# Mutating a nanobody against a large polyvalent protein-associated domain

The chemical problem at this site is that aromatic and aliphatic side chains sit among glutamates and lysines, on a surface of strands and loops. A binder has to cover the greasy parts without stranding the polar groups beside them. The target is a large polyvalent protein-associated domain-containing protein from Bacteria candidate phyla, possibly just one domain of it, and the binder is a nanobody (VHH). Every structure and effect on binding here comes from calculation, with no experiment behind it.

Target sequence: MTYAKYDELLKKKRTWYKAAQKSFCPILKEDIFFTSKGFRHLLYDGLGHARSRKERMYKVGLLPLVIPVIKSATKIDEYKPPAYSEKLKKMVEFWTLQSVVGKQNTTVTVVLRKIGTGNIHFYSVWKKQDRQKTKKPRD

Starting nanobody: QVQLVESGGALVQPGGSLRLSCAASGFTFSLGNMRWYRQAPGKEREWVAGMYGNATLTSYEDSVKGRFTISRDDARNTVYLQMNSLKPEDTAVYYCNVLPGSEYWGQGTQVTVSS

In silico complex, binder last:
């Protein structure tokens, strides 16, 4: 993929993301917000390091599957209870949802985060393969 | 707005048991997720146990696993915390909390574990 095609695709996905704003999550009975921090986490890891172009395109390419997972999940696959984040100076809490979505019946994992008393927002996404261990999201 | 009323706290000896209750009500409130926090003297309020996703996930803080059990009665909008094998370290004011509505807190109920 050329640099020009990479930039064009990223711009299109950012526009889509901003337009989405939120999606209701039936299993949590909460709206999930698509904030600038969630999009940034597709591009930078939890330590602030830029992800490679390949990894960025992988994560951004999964965005169309995020809302389907949020709407279709029937259980919470992992829960991280409120813990203090030195970086954010606030308590943070995570939920992991997993569902089979899309035309290729892909198992997709979505991580949701709540910071302090704020809204629950989208934080991270990846594909889970049946035979590979899932990489935990970084804060 | 959400109103939360905790009850069942008492003075109990180490090794004893207590069952806490939390009744929730409000004009727009519908309980989806329910959890317990506690606050020991001089410490910040900390999460203890929770039920999430229509009770499809129940989770506990490590120090209470195997001793505490969270449960709910949906008809009464009530969450319970059964506390067994109580230790002095469990001494705290216990609060319930709900999602949505996590900004609302009740008065809490005092649990004191002392010989």
């Amino acid at each position: 993929m050329t640099y020009a095609k990479y930039d064009e695709l990223l711009k299109k996905k950012r526009t889509w993301y901003k337009a989405a704003q939120k999606s209701f999550c039936p299993i949590l009975k909460e709206d999930i917000f698509f904030t600038s921090k969630g999009f940034r986490h597709l591009l930078y890891d939890g330590l602030g390091h830029a992800r490679s172009r390949k990894e960025r395109m992988y994560k951004v390419g999964l965005l169309p599957l995020v809302i389907p997972v949020i709407k279709s999940a029937t259980k919470i696959d992992e829960y991280k209870p409120p813990a203090y984040s030195e970086k954010l100076k606030k308590m943070v809490e995570f939920w992991t949802l997993q569902s089979v979505v899309g035309k290729q019946n892909t198992t997709v994992t979505v991580v949701l985060r709540k910071i302090g008393t704020g809204n629950i927002h989208f934080y991270s996404v990846w594909k889970k393969q049946d035979r590979q261990k899932t990489k935990k999201p970084r804060d | 707005q959400v109103q939360l009323v905790e009850s069942g706290g008492a003075l109990v000896q180490p090794g004893g048991s207590l069952r806490l209750s939390c009744a929730a009500s409000g004009f727009t409130f519908s309980l989806g997720n329910m959890r317990w926090y506690r606050q020991a003297p001089g410490k910040e309020r900390e999460w203890v146990a929770g039920m999430y996703g229509n009770a499809t996930l129940t989770s506990y803080e490590d120090s209470v696993k195997g001793r505490f059990t969270i449960s709910r009665d949906d008809a009464r909008n009530t969450v319970y915390l059964q506390m067994n094998s109580l230790k002095p370290e469990d001494t705290a004011v216990y609060y319930c909390n709900v999602l949505p509505g996590s900004e609302y807190w009740g008065q809490g109920t005092q649990v004191t574990v002392s010989s």

Numbering runs sequentially along each chain rather than following an antibody scheme. Mutations are always in the nanobody, and each design is compared with the best one so far, which I call the template.

In the starting model, the nanobody's CDR1 uses N33 to hydrogen bond to the backbone of target L28, and R35 to form a salt bridge with target E93. Framework W47 lies against target Y79, P81 and P82. CDR2 gathers around target Y79 and also reaches I76 and K29, while CDR3 meets target E30, W95 and K114.

## E103D

E103, in CDR3, has no consistent contact with the target, and aspartate shortens it by one methylene. Predicted affinity decreases. D103 rests against target T117 but finds no charged partner, and the contacts leave the loss unexplained. The starting design remains the template.

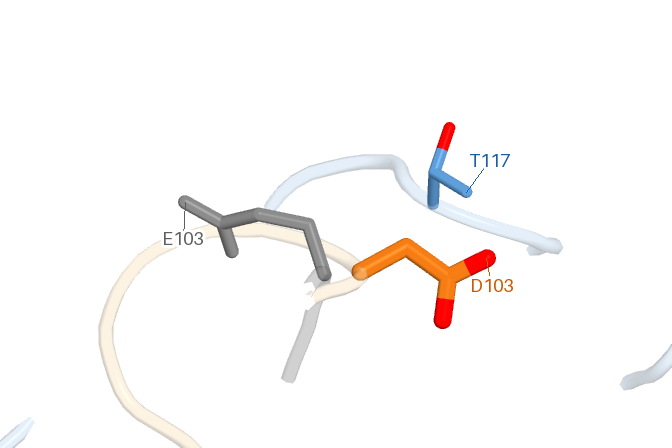
E103D near target T117, with the old side chain in gray, the new one in orange and target residues in blue. These views use one predicted model apiece and draw its polar contacts as dashes; the text counts only contacts that most of the models share.

## Y52F

Y52, in CDR2, both packs against and hydrogen bonds to target Y79. Removing its hydroxyl is predicted to improve binding. F52 gives up the hydrogen bond but stays on Y79 and adds target W95, while the nanobody's N33 now packs against target L28. A purely nonpolar ring probably suits the space between these aromatics, where a hydroxyl is costly to strip of water. Y52F joins the template.

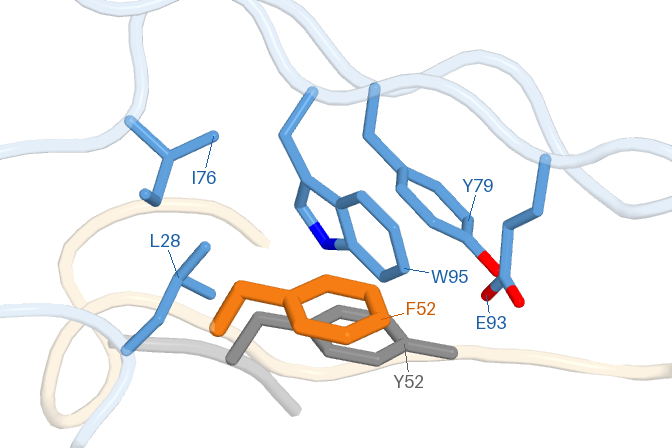
Y52F with target L28, I76, Y79, E93 and W95.

## G53N, L57T and P100S

In CDR2, G53 grazes target I27 and I76, and L57 packs against target I76, E78 and Y79. In CDR3, P100 only brushes target K29 and E30. The triple mutant ranks far worse.

The nanobody shifts on the target. N53 makes only glancing contact, T57 has no lasting partner, and S102 loses its hydrogen bond to target K114. Backbone hydrogen bonds from S100 and G101 to target E30, and a salt bridge from E103 to target K114, do not compensate. Losing the leucine's packing is a plausible cause, though the three mutations cannot be separated.

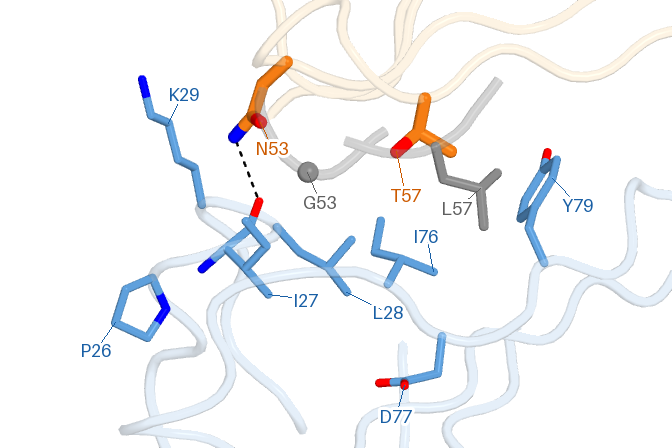
L57T and G53N with target P26, I27, L28, K29, I76, D77 and Y79.

## G101S

G101 follows P100 in CDR3 and makes only faint contact with target E30. Serine here is predicted to destabilize the complex substantially. S101 touches E30 just as lightly, so the contacts offer no explanation. Glycine allows backbone angles that other residues resist, and this version of the loop may need that freedom.

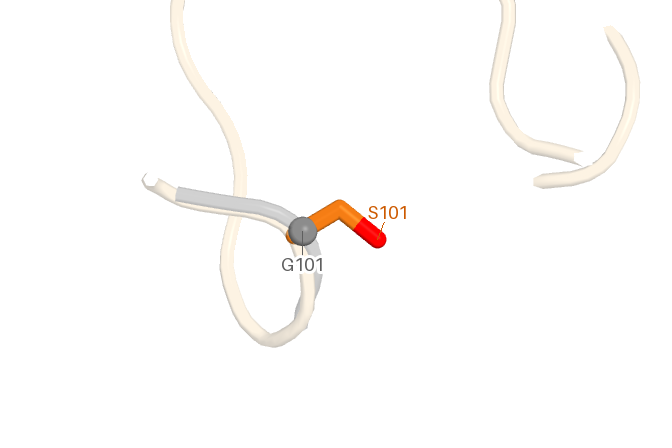
G101S, with no target residue close enough to be drawn.

## E103D on the Y52F template

With F52 in place, E103 still lacks a regular partner on the target. Shortening it is predicted to impair binding. D103 finds no partner either, and the nanobody's L57 loses its packing on target Y79, although nothing clearly links these positions. The template keeps E103.

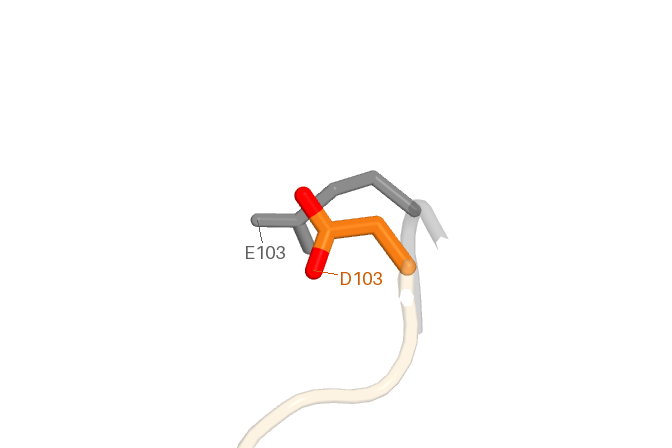
E103D, with no target residue within drawing range.

## L57F

L57 lies across target I76, E78 and Y79, and phenylalanine offers a larger, flatter side chain. This design ranks worse. F57 keeps I76 and Y79 but loses E78, while the nanobody's E103 picks up target T117. The ring seems to add no useful packing over leucine, which stays.

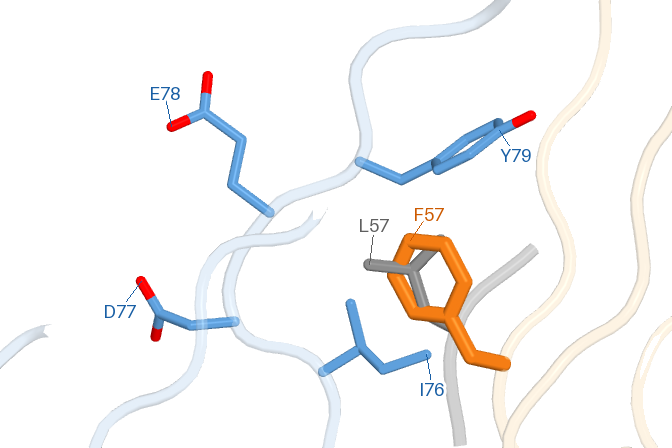
L57F with target I76, D77, E78 and Y79.

## P100Q

P100 sits at the edge of contact with target K29 and E30. With glutamine in its place, predicted affinity increases.

Q100 and G101 both form backbone hydrogen bonds to target E30. The nanobody's E103 moves against target K114 as S102 loses its bond there, and T56 in CDR2 hydrogen bonds to the backbone of target I76. Proline restricts the backbone and has no amide hydrogen, so removing it probably lets the loop engage E30. S100 made such a bond too, in a design that fared badly overall, which suggests the bond does not require glutamine. The template now carries Y52F and P100Q.

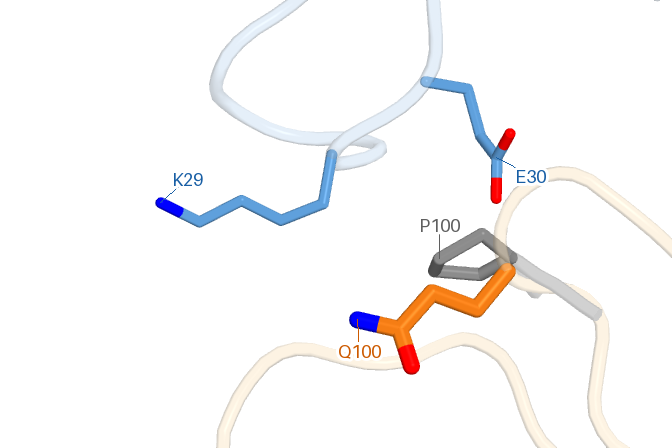
P100Q with target K29 and E30.

## N33M

N33, in CDR1, hydrogen bonds to the backbone of target L28, which methionine's side chain cannot do in the same way. The swap is predicted to destabilize the complex. M33 packs against target E30 and W95, and the nanobody's S59 touches target Y79. However, F52 loses target W95, and T56 loses target K75 and I76. The new packing apparently comes at the expense of existing contacts, so N33 stays.

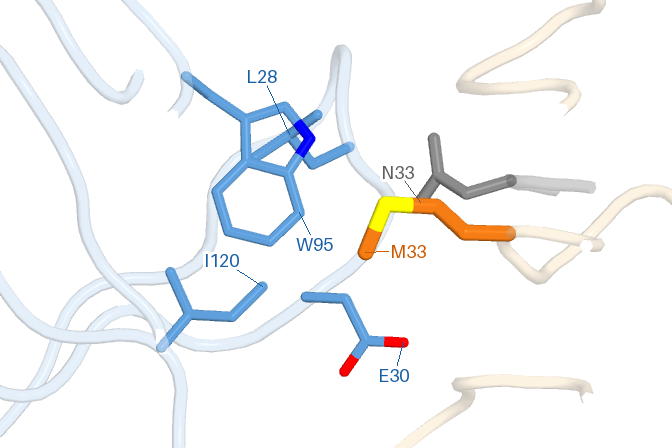
N33M with target L28, E30, W95 and I120.

## L57F on the P100Q template

L57 still covers target I76, E78 and Y79 in this background. With phenylalanine, predicted affinity is essentially unchanged. F57 again misses E78, and the neighboring T56 lets go of target K75 and I76. In return, F52 reaches target I76 and N54 hydrogen bonds to target K29. This looks like an even trade, and the template stands.

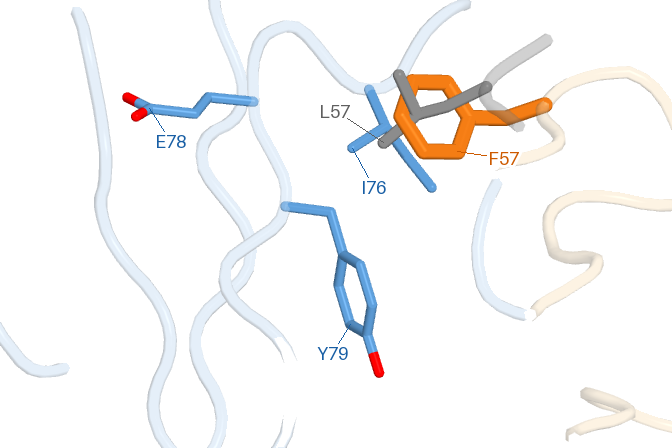
L57F with target I76, E78 and Y79.

## A55S

A55, in CDR2, makes no persistent target contact, and serine adds a hydroxyl. The design ranks about level with the template.

S55 settles against target I27 and I76, N54 hydrogen bonds to the backbone of target P26 and I27, and F52 swaps target W95 for I76. Once more, T56 loses its hold on the target. CDR2 seems to have alternative arrangements of similar merit, and A55S is not kept.

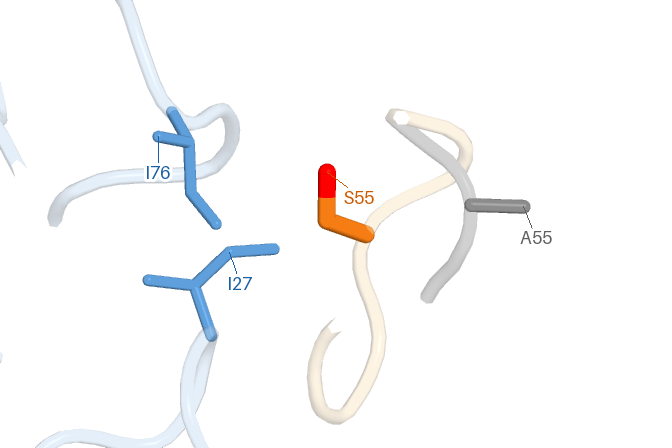
A55S with target I27 and I76.

## N54M, L99D and G101S

N54, in CDR2, skims target I27. In CDR3, L99 packs against target W95 and K114, and the G101 backbone bonds to target E30. Together, these mutations are predicted to impair binding severely.

The model cannot place this nanobody reliably, so there are no new contacts to interpret. Putting a carboxylate where leucine covered a tryptophan is chemically suspect, but either of the other mutations could contribute.

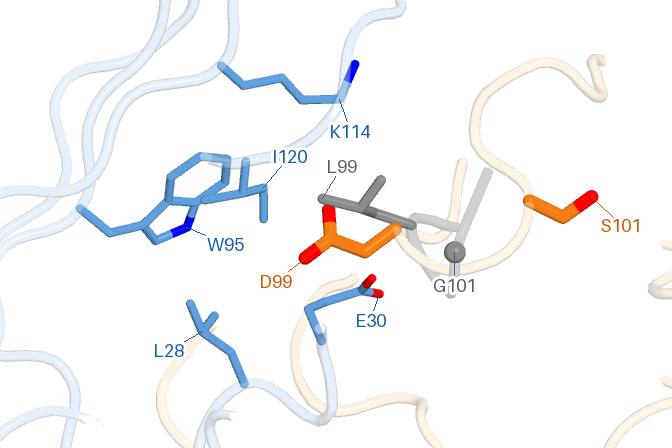
L99D and G101S, laid onto the template's pose, with target L28, E30, W95, K114 and I120.

## T56D, L99R and G101S

T56 packs against target K75 and bonds to the backbone of target I76. L99 covers target W95 and K114, and G101 bonds to target E30. Predicted affinity decreases sharply, again with no trustworthy binding mode.

Arginine would put positive charge beside target K114, and aspartate may disturb the contacts at 56. This design and the previous one share both a charge at 99 and G101S, so neither isolates a cause. The template is unchanged.

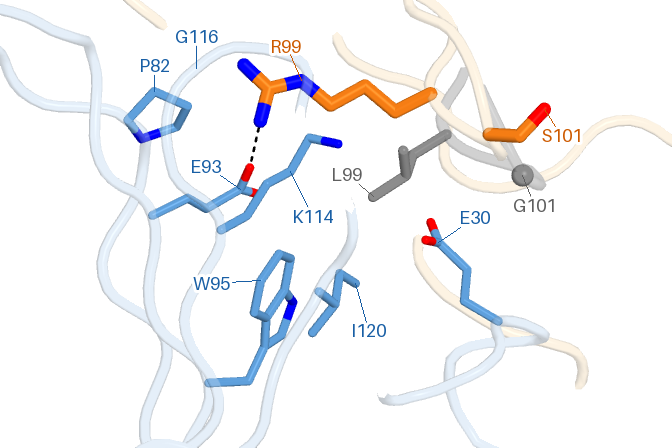
L99R and G101S with target E30, P82, E93, W95, K114, G116 and I120.

## R35K, G101S and E103D

R35 forms a salt bridge with target E93, G101 makes its backbone bond to target E30, and E103 now packs against and pairs with target K114. The combination is predicted to stabilize the complex.

K35 keeps the bridge to E93, S101 keeps the bond to E30, and D103 keeps the bridge to K114. With the same partners retained, the contacts do not explain the gain, and no single mutation can take credit.

G101S and E103D each ranked worse alone, but those tests had proline at 100. The loop with Q100 may accommodate them differently, or R35K may offset their cost. Serine's tolerance here also strengthens the suspicion that charge at 99 harmed the previous two designs. All three mutations enter the template.

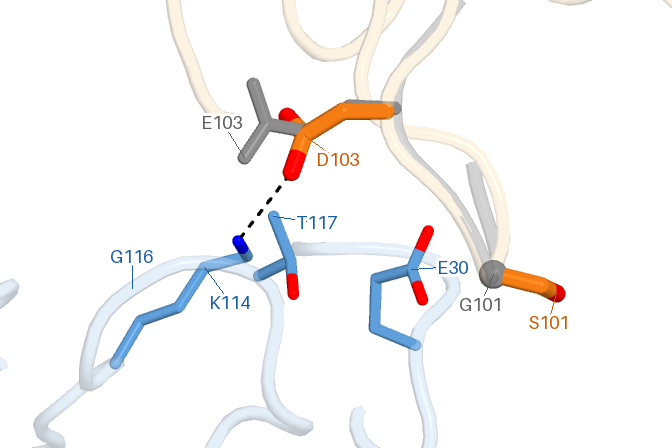
E103D and G101S with target E30, K114, G116 and T117.

## L99F

L99 now packs against target W95, K114 and I120. Phenylalanine leaves predicted binding about where it was. F99 keeps K114 and I120 and trades W95 for target E30. The patch appears to accept either hydrophobic side chain, and leucine stays.

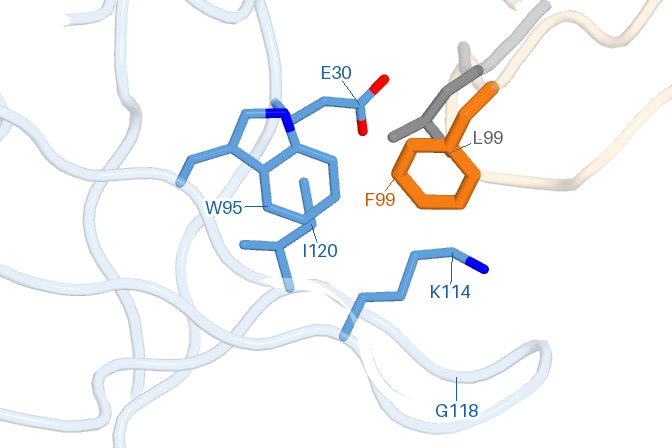
L99F with target E30, W95, K114, G118 and I120.

## L57F on the R35K, G101S and E103D template

L57 continues to rest on target I76, E78 and Y79. The phenylalanine version ranks much the same. F57 holds all of these partners, but T56 loses target K75 and I76, and L99 loses target W95. The extra bulk again seems to buy nothing, so the template keeps leucine.

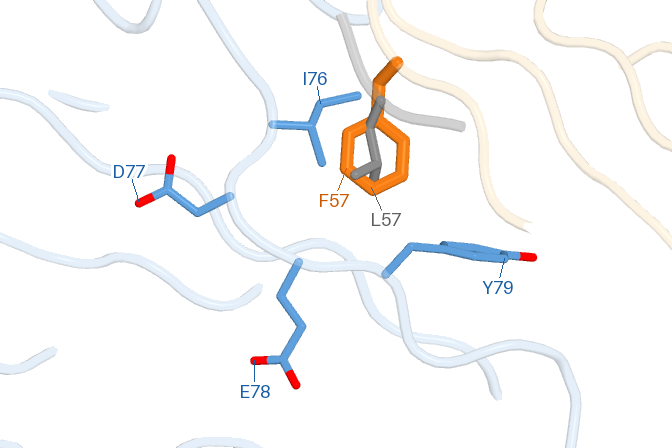
L57F beside target I76, D77, E78 and Y79.

## F29S, N33M and A55S

The nanobody's F29, in CDR1, and A55 have no steady partners, while N33 bonds to the backbone of target L28. Changing all three has little predicted effect on affinity.

S29 stays out of contact, M33 packs against target L28, W95 and I120, and S55 meets target I27 and I76. The nanobody's S30 and L31 gain backbone bonds to target K29, and N54 bonds to the backbone of target P26. Meanwhile F52 loses target W95, and T56 loses target K75 and I76. The gains may offset the cost N33M showed alone, although the template also differs. None of these mutations is kept.

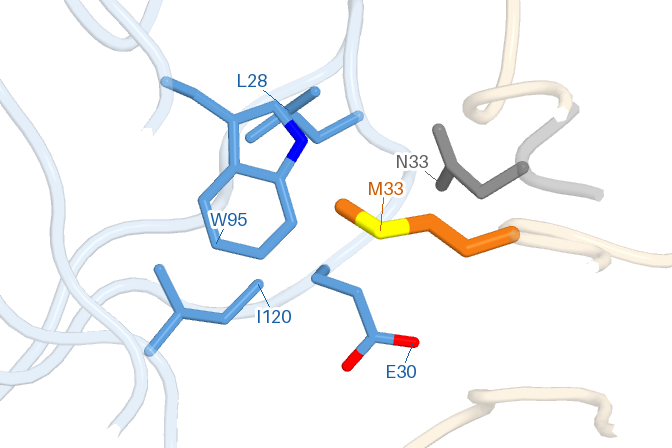
N33M alongside target L28, E30, W95 and I120.

## F29S

Here the nanobody's F29, which does not engage the target, is changed by itself. Predicted affinity holds steady. S29 makes no lasting contact either, consistent with a side chain outside the interface, and the template keeps F29.

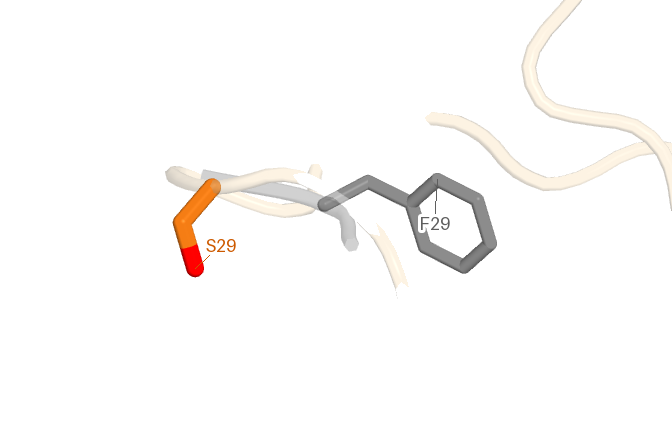
F29S, with no target residue near enough to be drawn.

## What this target wants from a binder

The best design carries R35K, Y52F, P100Q, G101S and E103D. It ranks far better than the start, and its interface is modelled with confidence.

Best design: QVQLVESGGALVQPGGSLRLSCAASGFTFSLGNMKWYRQAPGKEREWVAGMFGNATLTSYEDSVKGRFTISRDDARNTVYLQMNSLKPEDTAVYYCNVLQSSDYWGQGTQVTVSS

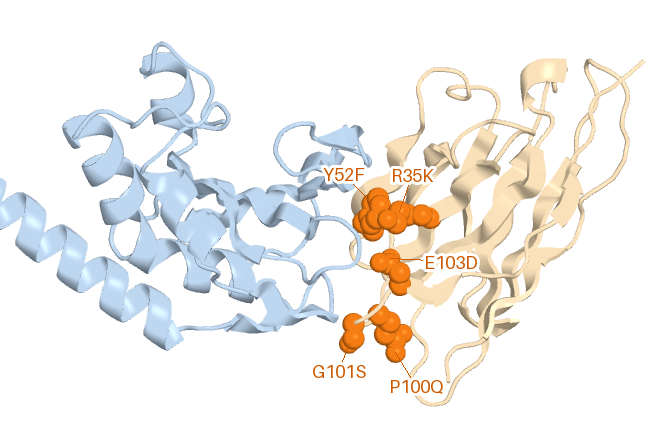
The whole complex, with the target in pale blue, the nanobody in pale orange and side chains that differ from the start as orange spheres.

The predictions favor a hydrophobic core. Nanobody W47 covers target Y79, P81 and P82, phenylalanine at 52 meets target Y79 and W95, and leucine at 57 spans target I76, E78 and Y79. Position 99 suits leucine or phenylalanine, near target K114 and I120.

Around that core, they favor matched polar groups: a positive side chain at 35 for target E93, an acid at 103 for target K114, and asparagine at 33 for the backbone of target L28. T56 bonds to the backbone of target I76, though several designs lose this without a net penalty. In CDR3, glutamine is preferred to proline at 100, probably because it helps the backbone reach target E30.

The predictions argue against tyrosine at 52 and offer no reward for extra bulk at 57. Charge at 99 and threonine at 57 look risky, although both appear only alongside other mutations. Serine at 101 and aspartate at 103 are favored only as a package with K35 and Q100, so avoid transplanting them individually.